The nanobody in this study was modelled against a surface of a lipocalin-like protein from Chitinophagaceae that is formed by several β-strands and their adjoining loops, and that mixes hydrophobic, hydroxyl-bearing and charged side chains. Every structure and every statement about binding below came from computational prediction, not from measurement.

Target sequence: MKKLVTAFTVLSLLFVFASCKKEKDPVYSIEGYWVGKYGSGSATPASGYSMLIEPGGVLTIADGSKISTSSKAVGTWTMTGNVFKATYTYQNGGSTFSIQANFSNTGKLTDGTWGSGSNVSGSGTWYMDRVN

Starting nanobody: QVQLQESGGGLVQAGGSLRLSCAASGNIGRILFMGWYRQAPGKEREFVASILYIGVTDYADSVKGRFTISRDNAKNTVYLQMNSLKPEDTAVYYCAVNLRLRTDSPSIKTYWGQGTQVTVSS

Predicted starting complex, target first:
């Protein structure tokens, strides 16, 4: 009686602990597919924005949340510590922009700024989250 | 140059299935994404599905849950599995491939197939 009740209680605790698995937190490199939003000036970012950051310091950026269907720019990126920077130019005679953000290996690009030409700030803000 | 070979179109009854294939060959460089577009008579070409080289997929709302895009990286081939086909899916389906042409340049280019006809009878 007492041993059976104790065994049942211990089994119940083990089952409860086994059922409370911590979600695995992935660790990301900067290279990959990123989706987020940008905005002008102090406006809250609301416009779709995405990029495919590739090995070798190259990237593709899109003015929309779906890179395959949006207007695209191409350019280069660097990272010093966790500070991501890029400069890119829209195709078809388009403008050049530069950006900066703080990278986290939890899949975040935060405190994003953008500017015209080589300026990484002065025109607005952005953020992105890693898709995969 | 880059060549795209599409196959798998045809005539099928509503509720049926077809599988489209598109193989890319030539001086491919790096494939950034591959995808499918379609154009029905009297309509603009519309997006159907895409798959990025990292495996991320996207679908037009009208085909979600019925169509599945997949890729065989070793063959540089994209597939579109089309299930539960409807008469409104009748169109010419075009393969599209977006490539980074050189590893030392940010330049990209999109190549288009000649299209394959899909006809869904009611």
């Amino acid at each position: 009686m007492k041993k059976l009740v104790t065994a049942f209680t211990v089994l119940s605790l083990l089952f409860v602990f086994a059922s409370c698995k911590k979600e695995k937190d992935p660790v990301y490199s900067i290279e990959g597919y990123w989706v987020g939003k940008y905005g002008s000036g102090s406006a809250t970012p609301a416009s779709g924005y995405s990029m495919l950051i590739e090995p070798g310091g190259v990237l593709t950026i899109a003015d929309g949340s779906k890179i395959s269907t949006s207007s695209k720019a191409v350019g280069t990126w660097t990272m010093t510590g966790n500070v991501f920077k890029a400069t890119y130019t829209y195709q078809n005679g388009g403008s050049t922009f530069s950006i900066q953000a703080n990278f986290s290996n939890t899949g975040k690009l935060t405190d994003g700024t953008w500017g015209s030409g080589s300026n990484v700030s002065g025109s607005g803000t952005w953020y992105m989250d890693r898709v995969n | 140059q880059v060549q795209l070979q599409e196959s798998g179109g045809g005539l099928v009854q509503a509720g049926g299935s077809l599988r489209l294939s598109c193989a890319a060959s030539g001086n491919i460089g790096r494939i950034l994404f591959m995808g499918w577009y379609r154009q029905a008579p009297g309509k603009e070409r519309e997006f159907v599905a895409s798959i990025l080289y990292i495996g991320v997929t996207d679908y037009a709302d009208s085909v979600k849950g019925r169509f599945t895009i997949s890729r065989d990286n070793a063959k540089n081939t994209v597939y579109l599995q089309m299930n539960s086909l409807k008469p409104e899916d009748t169109a010419v389906y075009y393969c599209a491939v977006n490539l980074r042409l050189r590893t030392d340049s940010p330049s990209i280019k999109t190549y288009w197939g000649q299209g394959t006809q899909v006809t869904v009878s009611s």

Residues are numbered sequentially along each chain, without an antibody numbering scheme. Each variant was compared with its parent, the best design up to that point, beginning with the starting nanobody.

The variant carrying F33T in CDR1 and I108T in CDR3 had weaker predicted binding. The binder's Phe33 had rested against target Ser68 and Lys72, whereas threonine made no steady contact. Binder Ile108 had packed on target Val74 and Gln91, which threonine only grazed, and binder Leu32 also lost contact with target Leu52. Both mutations put a smaller, more polar side chain in a packing role, so lost hydrophobic contact was a plausible cause.

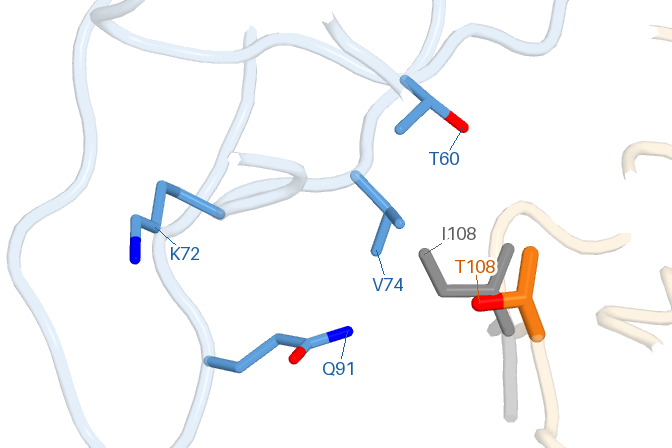
The I108T mutation is shown near target Thr60, Lys72, Val74 and Gln91, with the old side chain gray, the new one orange and target residues blue. Only one of the repeated predictions is pictured each time, with dashes for its possible hydrogen bonds; the text counts only contacts that most of the models share.

With Y53M in CDR2 and I108Y in CDR3, predicted binding was much weaker. Methionine did not reproduce the packing of binder Tyr53 on target Leu52. The new Tyr108 kept target Val74 and gained packing and a hydrogen bond with Thr60, but gave up Gln91. Elsewhere, binder Leu32, Ile54 and Arg100 lost their packing on target Leu52, Asn132 and Val58, respectively. One new hydrogen bond apparently could not offset such widespread loosening.

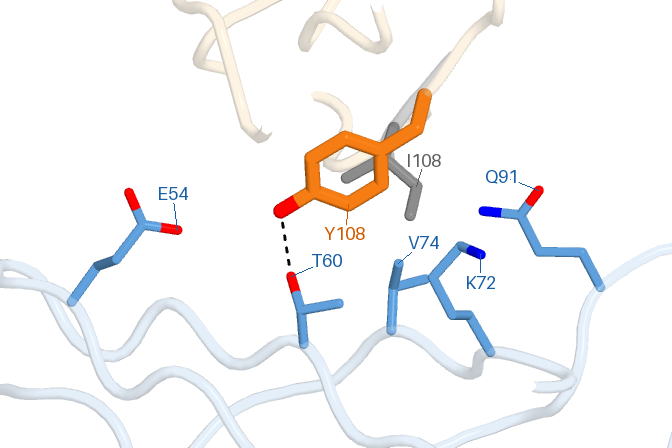
The I108Y mutation is shown with target Thr60, Lys72, Val74 and Gln91.

The combination of R30S in CDR1 and I54T in CDR2 was predicted to be strongly deleterious. In the parent, binder Arg30 formed a salt bridge with target Glu54, and binder Ile54 packed on target Tyr33 and Asn132. The variant could not be placed with confidence, so its contacts were unknown. Serine has no charge to pair with a carboxylate, and threonine offers less nonpolar surface than isoleucine; either could have mattered.

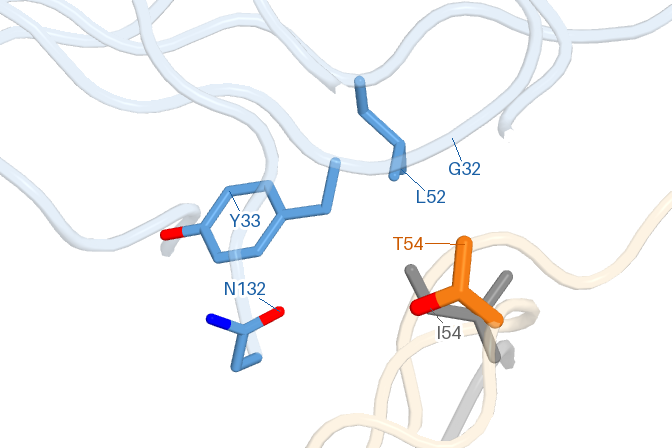
The I54T mutation is shown with target Gly32, Tyr33, Leu52 and Asn132.

Introducing N98L and P106L, both in CDR3, improved predicted binding. Binder Asn98 had made no steady contact, but leucine there packed on target Lys72, whose long aliphatic stem can support a nonpolar neighbor. Leu106 kept the proline's contacts with target Val74 and Gly75 and also reached Val58. Binder Phe47, in the framework, gained packing on target Ser68. The added hydrophobic contact probably explained the gain, although the share of each leucine was unknown. This variant became the parent.

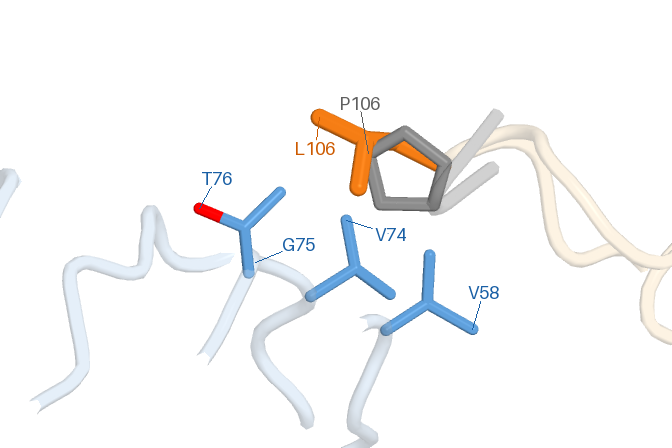
The P106L mutation is shown with target Val58, Val74, Gly75 and Thr76.

Predicted binding was greatly reduced by S50L in CDR2 together with R100M in CDR3. Binder Ser50 had only brushed target Ser68 in this parent. Binder Arg100, however, had formed a salt bridge with target Glu54, packed on Glu54 and Val58, and hydrogen-bonded to Thr60 and the backbone of Leu59. No reliable pose emerged for the variant. Methionine is long and flexible but cannot supply arginine's polar interactions, and leucine may have been too bulky at position 50.

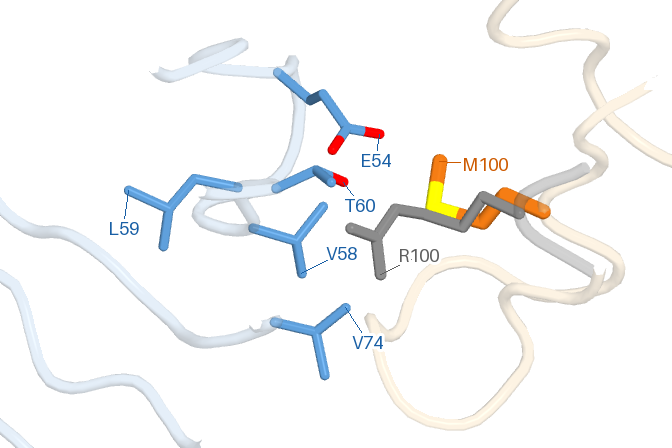
The R100M mutation is shown near target Glu54, Val58, Leu59 and Thr60, with the variant superimposed on the parent's pose.

The variant with L52F in CDR2 and L106A in CDR3 was also predicted to bind much more weakly. Binder Phe52 packed on target Tyr33 and Ile67, just as leucine had. Binder Ala106 retained only a faint contact with target Val74, where leucine had covered Val58, Val74 and Gly75. The visible loss was thus at position 106, suggesting that this patch needed a side chain with more reach, though a cost from the larger Phe52 could not be excluded.

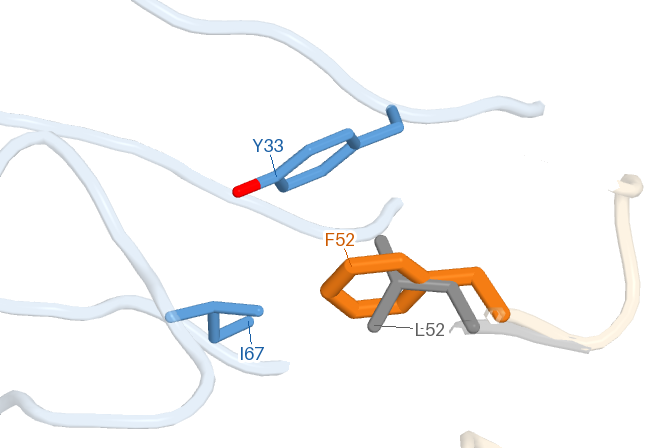
The L52F mutation is shown with target Tyr33 and Ile67.

For L32K in CDR1 and D58N in CDR2, the prediction was a large reduction in binding. Binder Leu32 had packed on target Leu52 and Glu54, and binder Asp58 had lain against target Lys66 and formed a salt bridge with it. The variant's placement was too uncertain to read new contacts. Lysine put a charge at a partly hydrophobic site, while asparagine kept aspartate's shape but removed its charge, so both mutations were plausible liabilities.

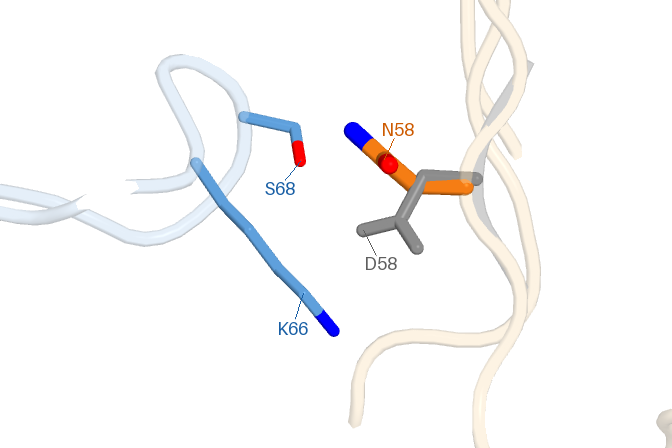
The D58N mutation is shown near target Lys66 and Ser68, with the variant superimposed on the parent's pose.

Combining F33P in CDR1 with L52P in CDR2 was predicted to be highly deleterious. In this parent, binder Phe33 packed on target Ile67 and Ser68, and binder Leu52 on target Tyr33 and Ile67. The model found no convincing pose for the variant. Proline restricts the backbone and lacks an amide hydrogen, so these mutations may have distorted the binding loops as well as removing bulk around target Ile67.

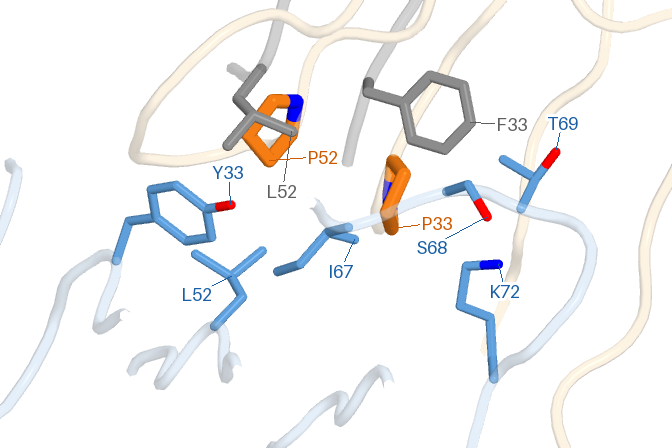
The L52P and F33P mutations are shown with target Tyr33, Ile67, Ser68 and Lys72.

The CDR3 mutations R100G and S105G made predicted binding far weaker. Binder Gly100 had no steady contact, so arginine's interactions with target Glu54, Val58, Leu59 and Thr60 were all gone. Binder Ser105 had not engaged the target, whereas Gly105 formed a backbone-to-backbone hydrogen bond with target Gly75. The contacts pointed to the missing arginine as the likelier cause, with the new bond too little to compensate.

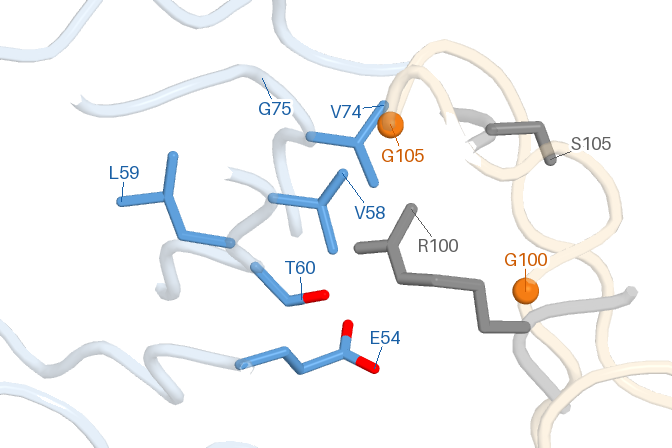
The R100G and S105G mutations are shown with target Glu54, Val58, Leu59, Thr60 and Gly75.

When L52F was paired with R100V, predicted binding was again much reduced. The variant had no dependable pose, leaving it unclear whether binder Phe52 kept leucine's packing on target Tyr33 and Ile67. Valine at binder position 100 is short and nonpolar, and could not have replaced arginine's salt bridge to target Glu54 or its side-chain hydrogen bonding.

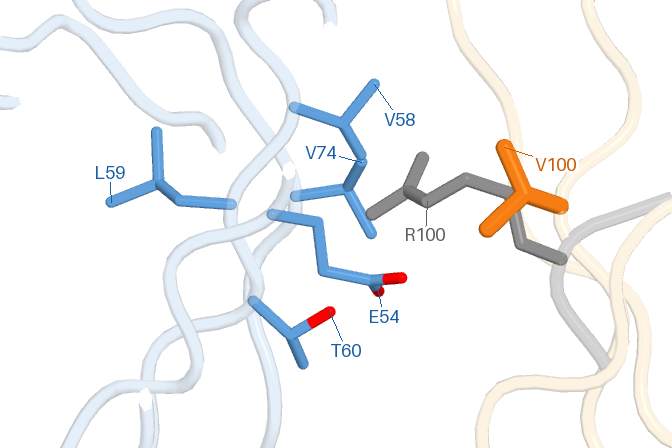
The R100V mutation is shown with target Glu54, Val58, Leu59 and Thr60.

The variant bearing R30V in CDR1 and Y53F in CDR2 had markedly weaker predicted binding. Neither new residue made steady contact: the salt bridge from binder Arg30 to target Glu54 disappeared, as did the packing of binder Tyr53 on target Leu52. The first loss followed from removing the charge. The second was less expected, since phenylalanine keeps the ring, and the contacts did not show whether the missing hydroxyl or the other mutation was responsible.

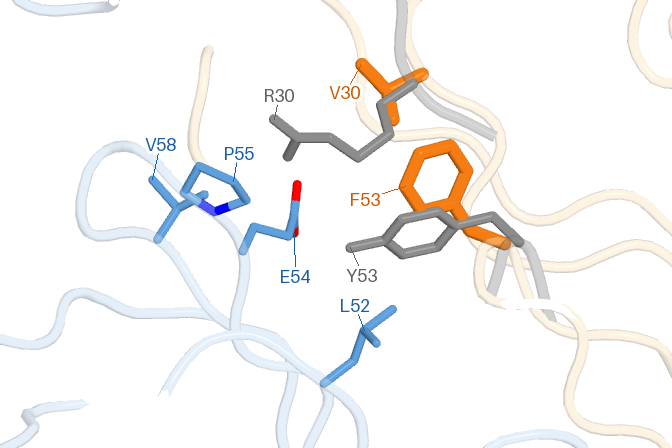
The Y53F and R30V mutations are shown with target Leu52, Glu54, Pro55 and Val58.

Together, I54R in CDR2 and R100I in CDR3 were predicted to be strongly deleterious. Binder Ile54 had packed on target Gly32 and Tyr33, while binder Arg100 had held the polar site around target Glu54 and Thr60. The variant could not be positioned reliably. Its net charge was unchanged, but it put a charge at a packing site and a hydrocarbon at a polar one, which suggested that the location of the charge mattered.

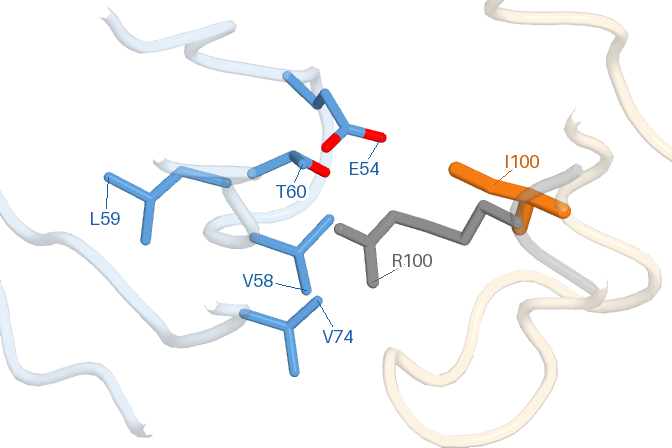
The R100I mutation is shown near target Glu54, Val58, Leu59 and Thr60, with the variant superimposed on the parent's pose.

With F33D in CDR1 and R100Y in CDR3, predicted binding fell sharply, and the pose was again uncertain. Aspartate replaced the binder ring that had lain on target Ile67 and Ser68 with a small charged group, which is costly to bury. Tyrosine at binder position 100 could in principle hydrogen-bond, but could not recreate arginine's salt bridge with target Glu54.

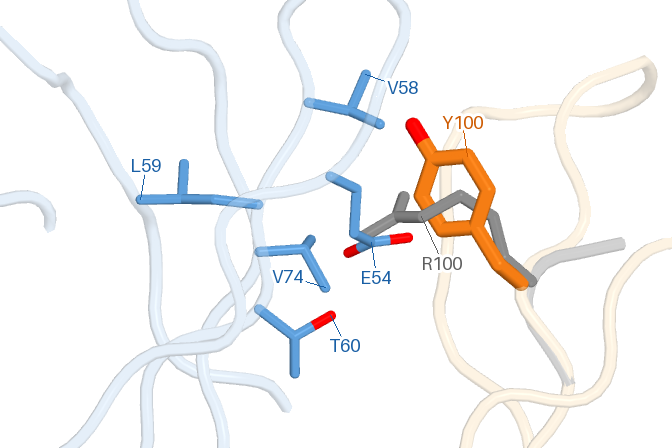
The R100Y mutation is shown near target Glu54, Val58, Leu59 and Thr60, with the variant superimposed on the parent's pose.

The pair R30L in CDR1 and D58K in CDR2 gave far weaker predicted binding. Both affected salt bridges, one from binder Arg30 to target Glu54 and one from binder Asp58 to target Lys66. No trustworthy pose was obtained. Leucine could not maintain the first, and lysine would be expected to turn the second into a repulsion.

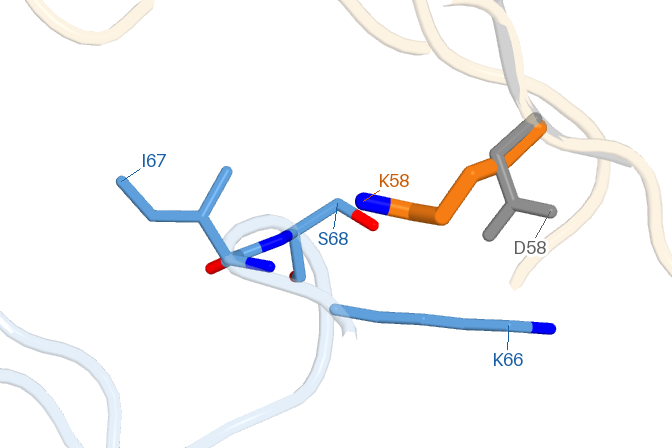
The D58K mutation is shown near target Lys66, Ile67 and Ser68, with the variant superimposed on the parent's pose.

Making D58E in CDR2 and S105G in CDR3 gave stronger predicted binding. Binder Glu58 still packed on target Lys66 but no longer formed aspartate's salt bridge. Instead it packed on target Tyr33 and hydrogen-bonded to Tyr33, Ser68 and the backbone of Ile67 and Ser68. Binder Gly105 lightly touched target Val58, where serine had made no steady contact, and binder Phe33 gained packing on target Lys72. Glutamate's extra methylene probably let its carboxylate reach a better set of hydrogen-bond donors, though a contribution from the glycine remained possible. This variant became the parent.

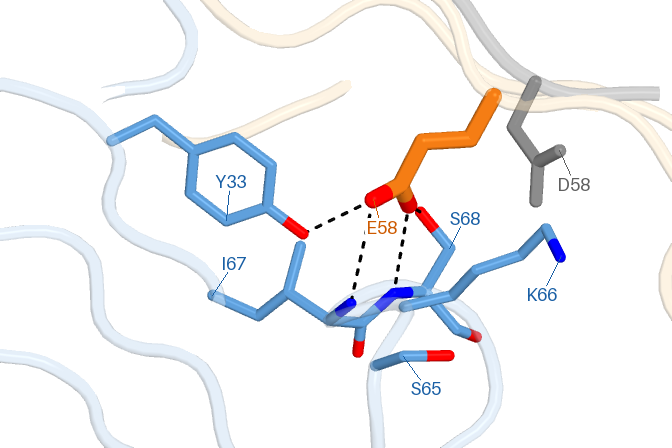
The D58E mutation is shown with target Tyr33, Lys66, Ile67 and Ser68.

The CDR1 mutations L32P and F33Y greatly reduced predicted binding. Binder Pro32 only skimmed target Leu52 and Glu54, on which leucine had packed. The binder's new Tyr33 lay on target Ile67 and Ser68, where phenylalanine had contacted Ser68 and Lys72. Binder Arg30 gained packing and a backbone hydrogen bond with target Pro55, but binder Tyr37 and Ser50 lost their hydrogen bonds to target Ser68, and binder Phe47 left target Thr69. This pattern suggested that the nanobody had shifted, loosening its hold on the Ser68 loop.

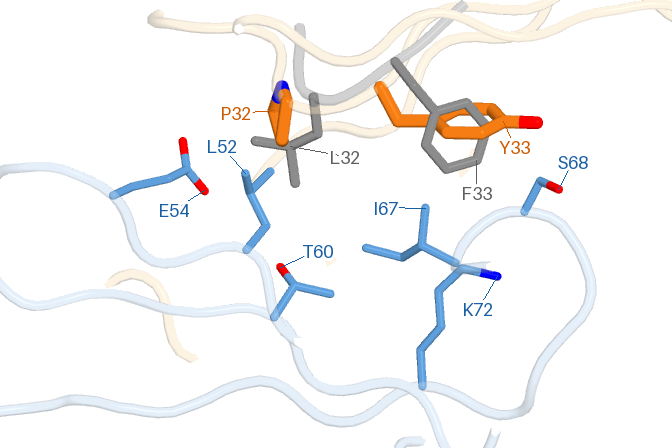
The F33Y and L32P mutations are shown with target Leu52, Glu54, Ile67, Ser68 and Lys72.

The best design overall therefore carried D58E, N98L, S105G and P106L. Its predicted binding was far stronger than that of the starting nanobody, and its interface was modelled with confidence.

Final nanobody: QVQLQESGGGLVQAGGSLRLSCAASGNIGRILFMGWYRQAPGKEREFVASILYIGVTEYADSVKGRFTISRDNAKNTVYLQMNSLKPEDTAVYYCAVLLRLRTDGLSIKTYWGQGTQVTVSS

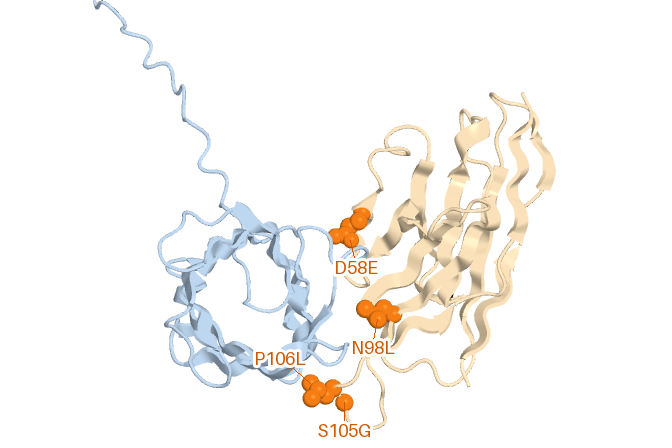
The final complex is shown with the target pale blue, the binder pale orange and the side chains that differ from the start as orange spheres.

Since mutations always came in pairs, preferences at single positions remained inferences. The predictions favored arginines at binder positions 30 and 100, both pairing with target Glu54, with Arg100 also hydrogen-bonding to target Thr60 and the Leu59 backbone. At binder position 58 they favored a glutamate, long enough to reach target Tyr33 and the Ile67–Ser68 backbone. Binder Tyr37, Phe47 and Ser50 completed the hold on that target loop, and glycine was accommodated at position 105.

Around these polar contacts, the predictions favored substantial hydrophobic or aromatic side chains. Binder Leu106 and Ile108 covered the region of target Val74, and binder Phe33 and Leu98 lay against target Lys72. Binder Leu32 and Tyr53 met target Leu52, while binder Leu52, Ile54 and Val56 gathered around target Tyr33. The predictions argued against removing either arginine, neutralizing or reversing the charge at position 58, shrinking or charging the packing residues, and placing proline at the CDR1 and CDR2 contacts. Extra bulk was no general remedy either, as variants with Leu50, Phe52 or Tyr108 all had much weaker predicted binding.